# Reading a nanobody interface, substitution by substitution

A glutamine at the end of a helix, just before a phenylalanine and a proline in a loop, marks this site on a bacterial nucleotidyltransferase domain-containing protein. The binder is a nanobody. All structures and outcomes here are computed by a prediction model, and real binding may differ.

Target sequence: MDKQQAINLVRRYADVIRGQFPVRKVVLFGSYAHDTAHEYSDIDVAVLVEHIEGDLLDLEATLFRLGRGVDYRIEPVLREEGHDPSGLTAEILRTGHVVYSAV

Starting nanobody: QVQLVESGGGLVQAGGSLRLACIASGRTSSIKAMAWFRQAPGKEREFVAAIYWLTGFTYYGESVKGRFTISRDNAKNTVYLQMNRLKPEDTAVYFCAAATRPVGLGYLESEFDFWGQGTQVTVSS

Predicted structure:
């Protein structure tokens, strides 16, 4: 699977999750964003919301479940826009491919 | 189609509390998000609060943040609005609304497909 096919899958994934989460951005990152992916590589996806409410593990489990309906390789992480003490979200935005952005 | 019926409105003194309920019926499985809007006399309808049906994410208008709480009971197809520390400026007709499509982060009234008839809330000083 090439990068454009991964982008198309992530775009479909973004459409699904927007019905359930107040999505700010959806970003393809990791090996597909860096053109180092191989046949069994995960499709790493960051889902950005303004703030996380409730149990993070349950919410990420919901994101995984919704991803299985699109492509089994989708591996989502849920991130808060504006709270990024590790700098991971900033790095994802700098190096990744933004597939969906709210207004 | 989806039908929405609000209840729980009334007269309350400033500083008091009130709890609104909205019962959804019909094709409720299509609901993505539920919201409360309000309209004071002579003003445009304004967003109050929203809740996503599956995940329970909530969002509040700035004028009610910290005072109002939206919640849901999916088994009863019901959404609640707990209104605390009420002020005279909260006086309005409160409408329940349902979206069957994803909503934007501005929670515009045009994004909500189905509406209740409203319930009056009056806060006396």
């Amino acid at each position: 699977m090439d990068k454009q096919q991964a982008i198309n899958l992530v775009r479909r994934y973004a459409d699904v999750i927007r019905g359930q989460f107040p999505v700010r951005k959806v970003v393809l990152f990791g090996s597909y964003a860096h053109d180092t992916a191989h046949e069994y590589s995960d499709i790493d996806v960051a889902v950005l919301v303004e703030h996380i409410e409730g149990d993070l593990l349950d919410l990420e489990a919901t994101l995984f479940r919704l991803g299985r309906g699109v492509d089994y390789r989708i591996e989502p992480v849920l991130r808060e826009e504006g709270h990024d003490p590790s700098g991971l979200t900033a790095e994802i935005l700098r190096t990744g491919h933004v597939v969906y952005s709210a207004v | 189609q989806v039908q929405l019926v609000e209840s729980g409105g009334g007269l309350v003194q400033a500083g008091g509390s009130l709890r609104l309920a909205c019962i959804a019926s019909g094709r409720t499985s299509s609901i993505k998000a539920m919201a409360w809007f309000r309209q004071a006399p002579g003003k445009e309808r304004e967003f109050v609060a929203a809740i996503y049906w599956l995940t329970g994410f909530t969002y509040y208008g700035e004028s009610v943040k910290g005072r109002f709480t939206i919640s849901r009971d999916n088994a009863k197809n019901t959404v609640y609005l707990q209104m605390n520390r009420l002020k005279p400026e909260d006086t309005a007709v409160y409408f329940c609304a349902a979206a069957t499509r994803p909503v934007g982060l501005g929670y515009l009234e045009s994004e909500f497909d189905f509406w209740g008839q409203g319930t009056q809330v009056t806060v006396s000083s």

Residues are numbered sequentially along each chain, without antibody numbering. At the start, the binder's CDR2 loop lies against target Gln20, Phe21 and Pro22 and reaches Ile52, Glu53 and Leu59. CDR1 touches target Gly19, while CDR3 extends from target Arg18 to Arg24 and Ala102. Each trial modifies the running best, initially this starting design.

## Trial 1

What happens when binder Tyr59, in CDR2, changes to Ala? The substitution is predicted to strengthen binding and is carried forward. The tyrosine only grazes target Glu50, and alanine makes no lasting contact. The large ring appears dispensable, though the contacts do not explain why removing it helps.

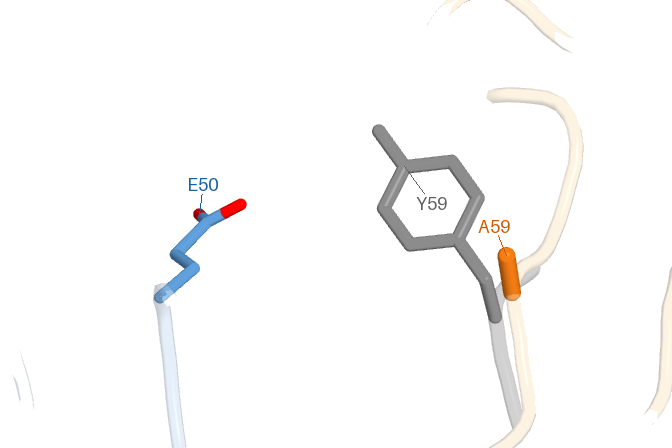
Binder Tyr59 to Ala near target Glu50, with the old side chain gray, the new one orange and the target's residues blue. Throughout, dashed lines are the polar contacts of just the one model drawn; the text goes by what most predictions agree on, which may be fewer bonds.

## Trial 2

How does CDR2 respond to Tyr52 to Trp together with Phe57 to Leu? The predicted effect is negative, so the running best stands. Trp52 keeps the tyrosine's contacts with target Gln20, Phe21 and Pro22. Leu57 retains target Phe21, Pro22 and Leu59 but loses Val49, Ile52 and Glu53.

Binder Leu105 gains target Val23 and Glu50, while binder Leu54 loses its backbone hydrogen bond to Gln20. Leucine's shorter reach is a plausible cause, but neither substitution is tested alone.

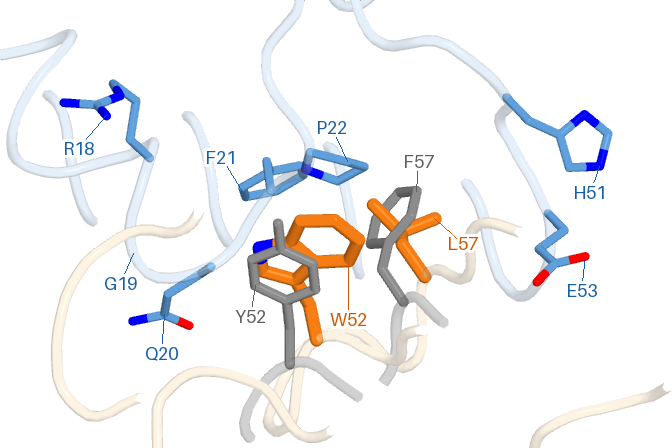
Binder Tyr52 to Trp and Phe57 to Leu, with target Arg18 to Pro22, His51 and Glu53.

## Trial 3

What follows from Gly104 to Asn in CDR3? Binding is predicted to weaken, and glycine stays. Glycine has no persistent target contact, whereas asparagine forms a hydrogen bond to target Arg18. However, the backbone bond from binder Leu54 to target Gln20 disappears. A new bond at one end of the interface may come at the cost of fit elsewhere.

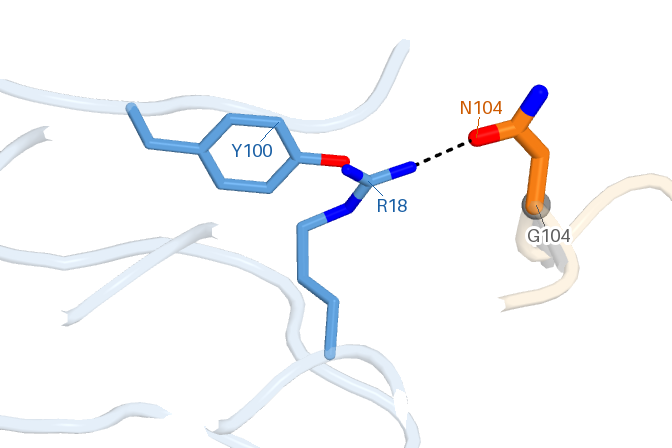
Binder Gly104 to Asn, with target Arg18 and Tyr100.

## Trial 4

What does Thr58 to Val do in CDR2? It is predicted to destabilize the complex greatly and is discarded. Threonine hydrogen-bonds to target Glu53 through both backbone and side chain. Valine has a similar shape but no hydroxyl, and the model cannot place this variant reliably. A polar side chain may suit the neighboring carboxylate better, although there are no dependable new contacts to confirm this.

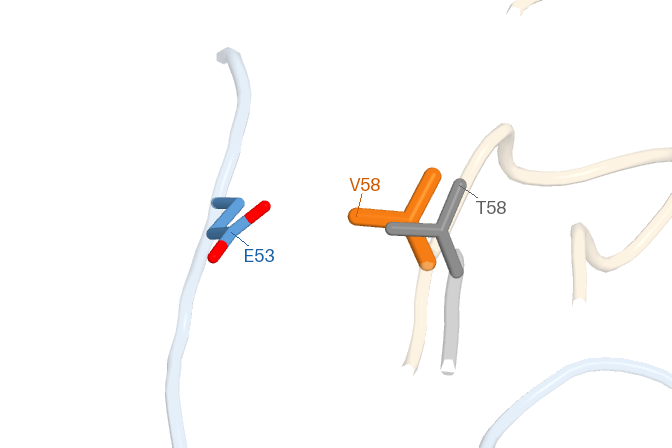
Binder Thr58 to Val, with target Glu53.

## Trial 5

What is the effect of Lys32 to Asn in CDR1 with Arg101 to Gly in CDR3? The pair is predicted to boost binding, and both join the running best. Asn32 keeps lysine's contact with target Gly19 and adds a hydrogen bond to Gln20. Arg101 has no stable contact, and Gly101 just brushes Gly19.

Binder Val103 gains a backbone-to-backbone hydrogen bond with target Arg18, binder Tyr52 reaches Gly19, and binder Leu105 reaches Val23. Binder Pro102 leaves Gly19, and binder Thr58 loses its side-chain bond to Glu53, so that bond seems not to be essential. Shedding long, positive side chains may let the loops settle near Arg18, but the credit belongs to the pair.

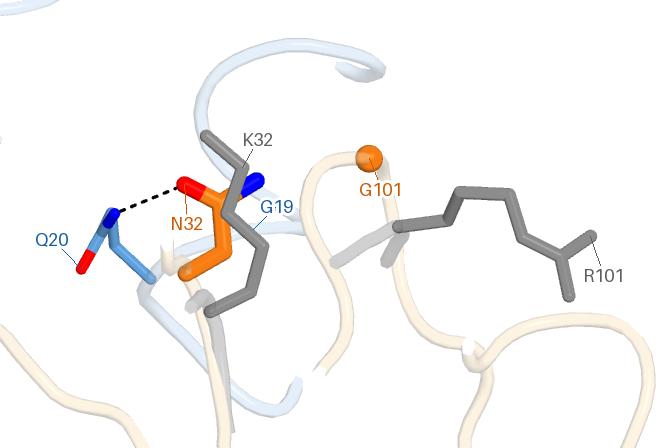
Binder Lys32 to Asn and Arg101 to Gly, with target Gly19 and Gln20.

## Trial 6

How do Leu105 to Phe and Tyr107 to Phe fare together in CDR3? Their predicted effect is strongly negative, and neither is kept. Phe105 meets the same target residues as leucine: Pro22, Val23, Arg24 and Ala102. Phe107 gives up the tyrosine's faint contact with Pro22, and binder Val103 loses its backbone bond to Arg18. The rigid ring at 105 could displace the loop, though the missing hydroxyl at 107 could also matter.

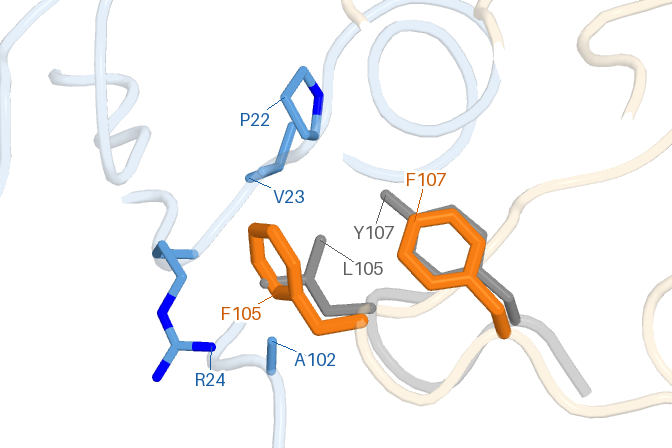
Binder Leu105 to Phe and Tyr107 to Phe, with target Pro22, Val23, Arg24 and Ala102.

## Trial 7

What if CDR2 takes both Tyr52 to Gly and Phe57 to Trp? Binding is predicted to diminish sharply, leaving the running best unchanged. The nanobody moves to a different pose. Tyr52 covers target Gly19 through Pro22, but Gly52 merely skims Asp15. Trp57 abandons the patch of target Phe21, Pro22, Ile52 and Leu59 for Arg11 and Arg12, with a hydrogen bond to Asp15.

Binder Asn32 loses Gly19 and Gln20, and binder Leu54 loses target Thr62. The original rings probably help fix the binder's orientation together.

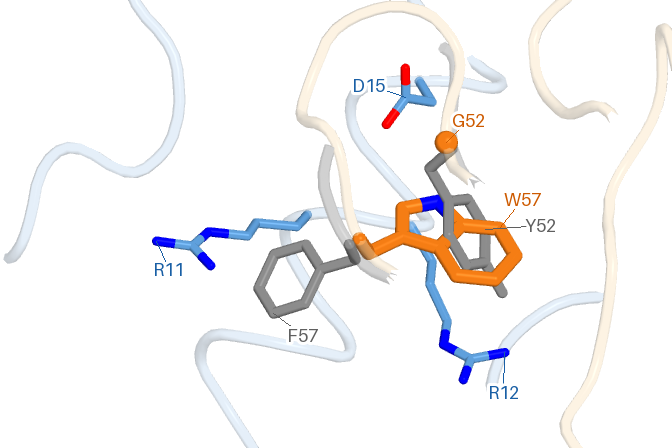
Binder Tyr52 to Gly and Phe57 to Trp, with the old binder laid onto the new pose beside target Arg11, Arg12 and Asp15.

## Trial 8

What comes of returning Asn32 to Lys in CDR1 while changing Tyr107 to Phe in CDR3? The combination is predicted to weaken binding greatly and is dropped. Lysine still touches target Gly19 but lacks asparagine's hydrogen bond to Gln20, and Phe107 again loses the light contact with Pro22. This is consistent with a useful amide at 32. However, Tyr107 to Phe is shared with trial 6 and could contribute to both losses.

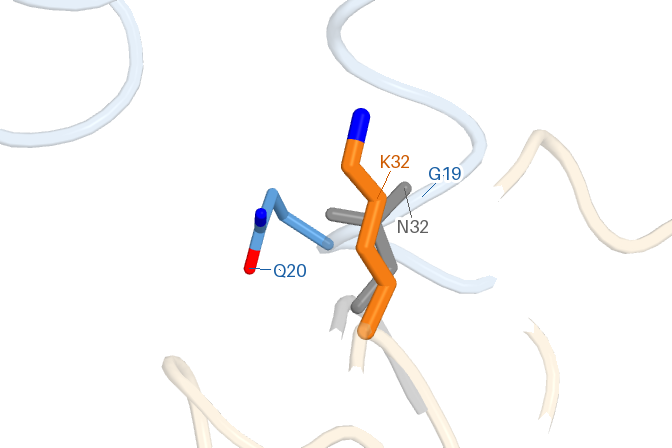
Binder Asn32 to Lys, with target Gly19 and Gln20.

## Trial 9

What does Thr55 to Ser mean for CDR2? A large destabilization of the complex is predicted, so threonine remains. Serine keeps the hydrogen bond to the backbone of target Gln20, adds one from its own backbone, and still touches Gln20 and Phe21. It loses target Leu59, however, while binder Val103 loses its bond to Arg18 and binder Leu105 leaves Val23.

Serine is threonine without a methyl group. That methyl probably steadies the interface by resting against Leu59.

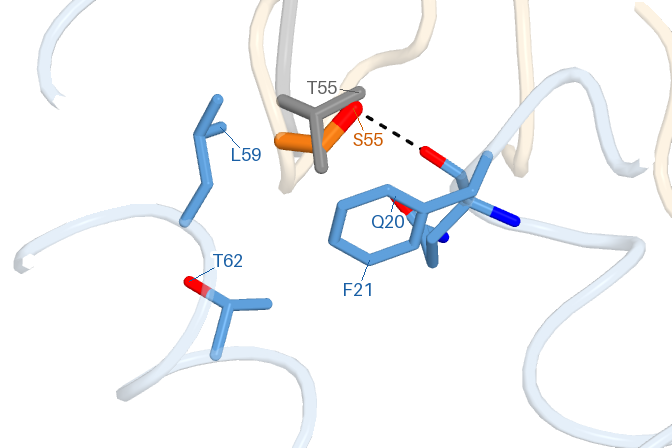
Binder Thr55 to Ser, with target Gln20, Phe21, Leu59 and Thr62.

## Trial 10

How does Leu54 to Thr affect the same loop? Predicted binding is essentially unchanged, and the running best keeps leucine. Leucine lies against target Gln20 and Thr62 and bonds to Gln20 through its backbone. Threonine replaces these contacts with a side-chain hydrogen bond to Gln20. Polar contact seems to compensate for lost packing here.

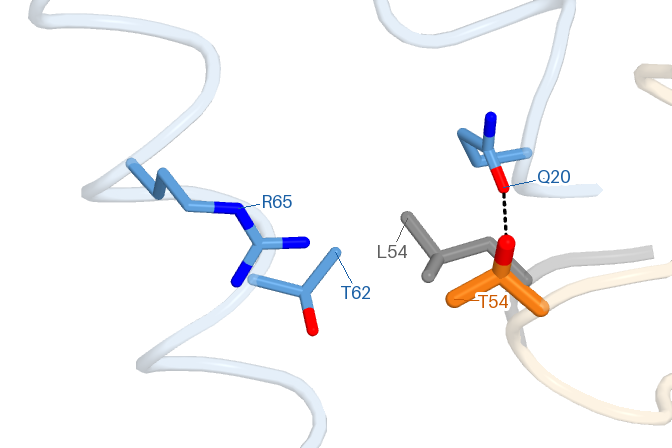
Binder Leu54 to Thr, with target Gln20, Thr62 and Arg65.

## Trial 11

What results from Tyr52 to Thr combined with Thr55 to His in CDR2? The predicted effect is severely negative, and both are set aside. No trustworthy pose emerges. The pair removes the ring covering target Gly19 through Pro22 and puts a bulkier residue where threonine fits among Gln20, Phe21 and Leu59. Either change could be responsible.

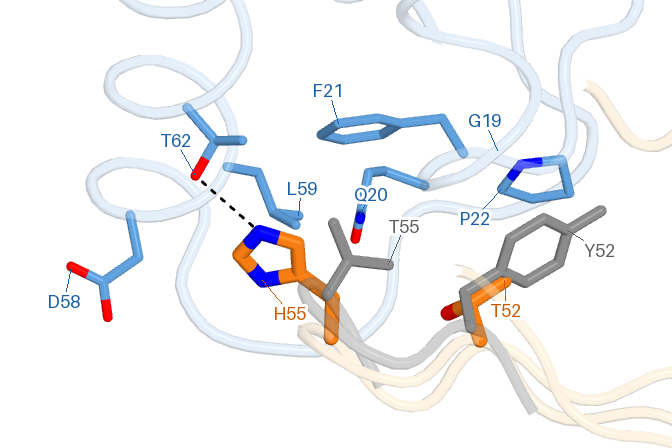
Binder Tyr52 to Thr and Thr55 to His, with target Gly19 to Pro22, Asp58, Leu59 and Thr62.

## Trial 12

What does Leu105 to Tyr do by itself in CDR3? It is predicted to diminish binding substantially, and leucine is retained. Both side chains touch target Pro22, Val23, Arg24 and Ala102, so the contacts alone do not explain the loss. Taken with trial 6, the result suggests that this surface suits a branched aliphatic side chain better than a larger, flat ring.

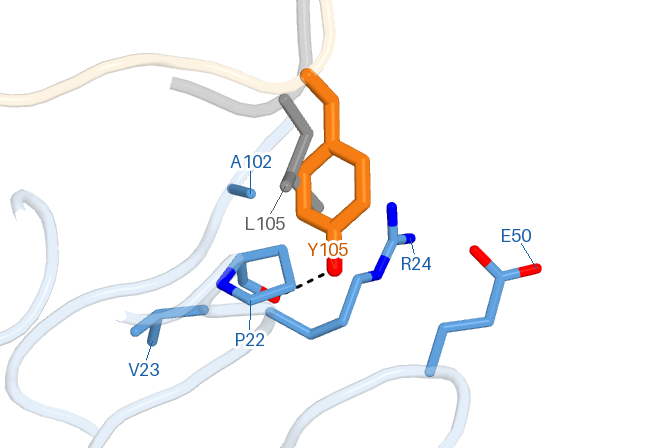
Binder Leu105 to Tyr, with target Pro22, Val23, Arg24, Glu50 and Ala102.

## Trial 13

How does Phe57 to Trp fare alone in CDR2? The model predicts much weaker binding, so phenylalanine stays. Tryptophan preserves the contacts with target Phe21, Pro22, Ile52 and Leu59 and adds Val49 and His51. Touching more residues need not mean fitting better: the larger ring may sit awkwardly in this hydrophobic patch.

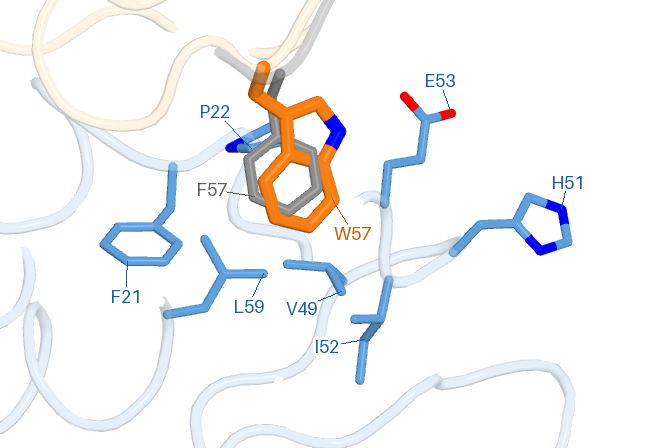
Binder Phe57 to Trp, with target Phe21, Pro22, Val49, His51, Ile52, Glu53 and Leu59.

## Trial 14

What happens with Thr55 to Val in CDR2 and Val103 to Gly in CDR3? Together they are predicted to destabilize the complex markedly, and neither is adopted. The binder's position becomes uncertain. Valine lacks the hydroxyl that bonds to the backbone of target Gln20, and glycine may loosen the segment that bonds to Arg18. These possibilities cannot be separated here.

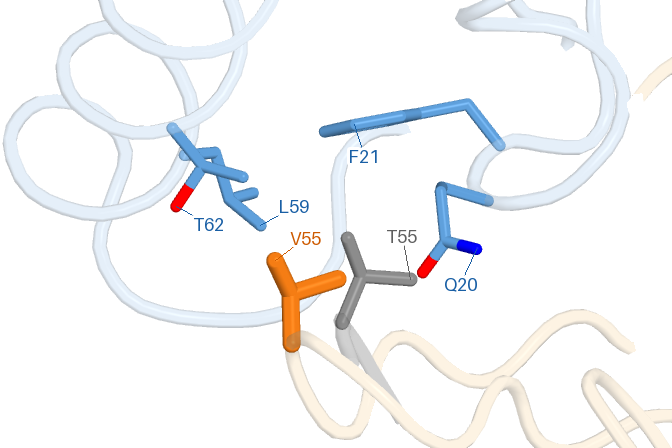
Binder Thr55 to Val, with target Gln20, Phe21, Leu59 and Thr62.

## Trial 15

What do Pro102 to Ala and Glu111 to Asp bring to CDR3? The predicted effect is positive, and both enter the running best. Binder Ala102 rests on target Arg18, as proline does. Asp111 loses the glutamate's marginal contact with Arg18. The contacts offer no clear explanation. Removing proline's backbone constraint may relax the loop, but the shorter acid could contribute too.

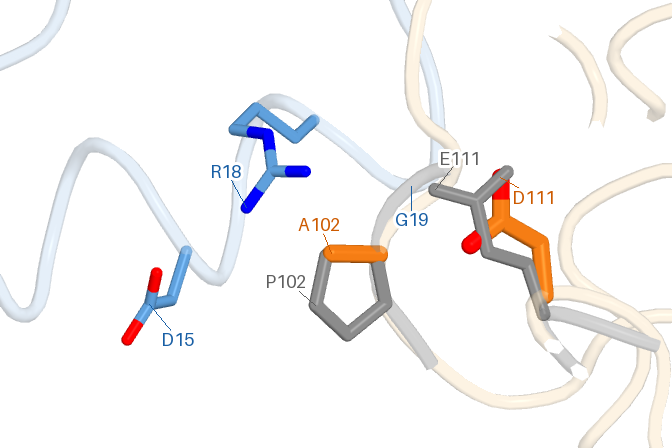
Binder Pro102 to Ala and Glu111 to Asp, with target Asp15, Arg18 and Gly19.

## Trial 16

What is the result of Val103 to Tyr in CDR3? Binding is predicted to weaken considerably, so valine stays. Valine's backbone hydrogen-bonds to the backbone of target Arg18, whereas tyrosine hardly reaches that residue. Even a backbone bond can depend on the side chain, perhaps because branched valine favors the required loop shape.

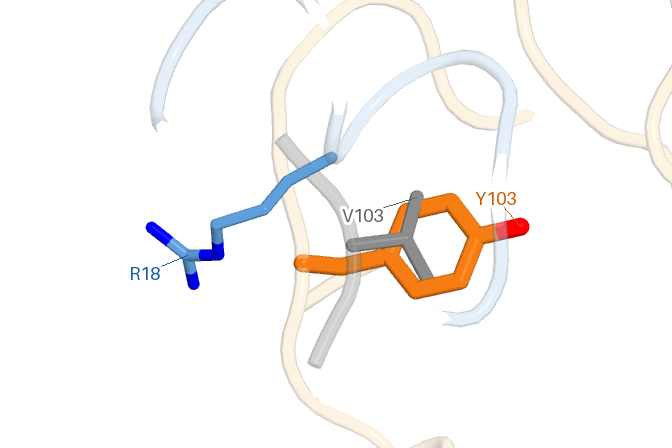
Binder Val103 to Tyr, with target Arg18.

## The resulting design

The best design overall comes from trial 15 and carries Lys32 to Asn, Tyr59 to Ala, Arg101 to Gly, Pro102 to Ala and Glu111 to Asp. It is predicted to bind far more strongly than the start, with a confidently modelled interface.

Final nanobody: QVQLVESGGGLVQAGGSLRLACIASGRTSSINAMAWFRQAPGKEREFVAAIYWLTGFTAYGESVKGRFTISRDNAKNTVYLQMNRLKPEDTAVYFCAAATGAVGLGYLESDFDFWGQGTQVTVSS

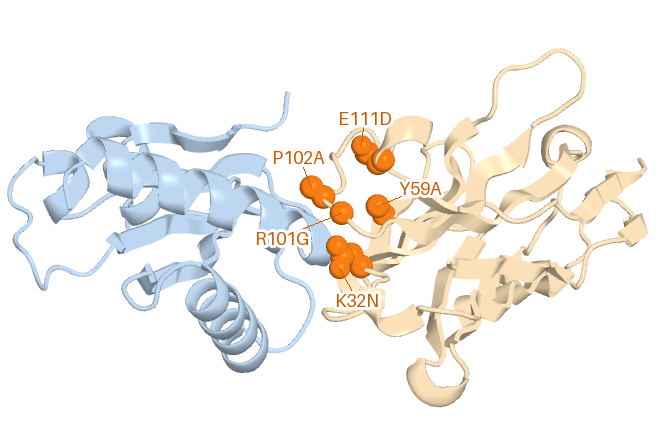
The final complex, with the target pale blue, the binder pale orange and side chains that differ from the start as orange spheres.

## What this target wants

The predictions favor a close fit around target Arg18 to Pro22, carried largely by CDR2. They favor binder Tyr52 across Gly19 to Pro22, although it is never varied alone, and Phe57 on the hydrophobic patch of target Phe21, Pro22, Ile52 and Leu59. Binder Thr55 supplies a hydroxyl for the Gln20 backbone and a methyl for Leu59. Thr58 is preferred over valine beside target Glu53, while position 54 accepts leucine or threonine.

Outside CDR2, they favor binder Asn32 bonding to target Gln20 and small residues at 101 and 102, all supported only by paired substitutions. Binder Val103 maintains the backbone bond to Arg18, and Leu105 suits target Pro22 to Arg24 and Ala102.

They disfavor tryptophan at binder position 57, aromatic rings at 103 and 105, serine at 55 and asparagine at 104. On this surface, an added contact appears to be worth little if it disturbs the existing fit.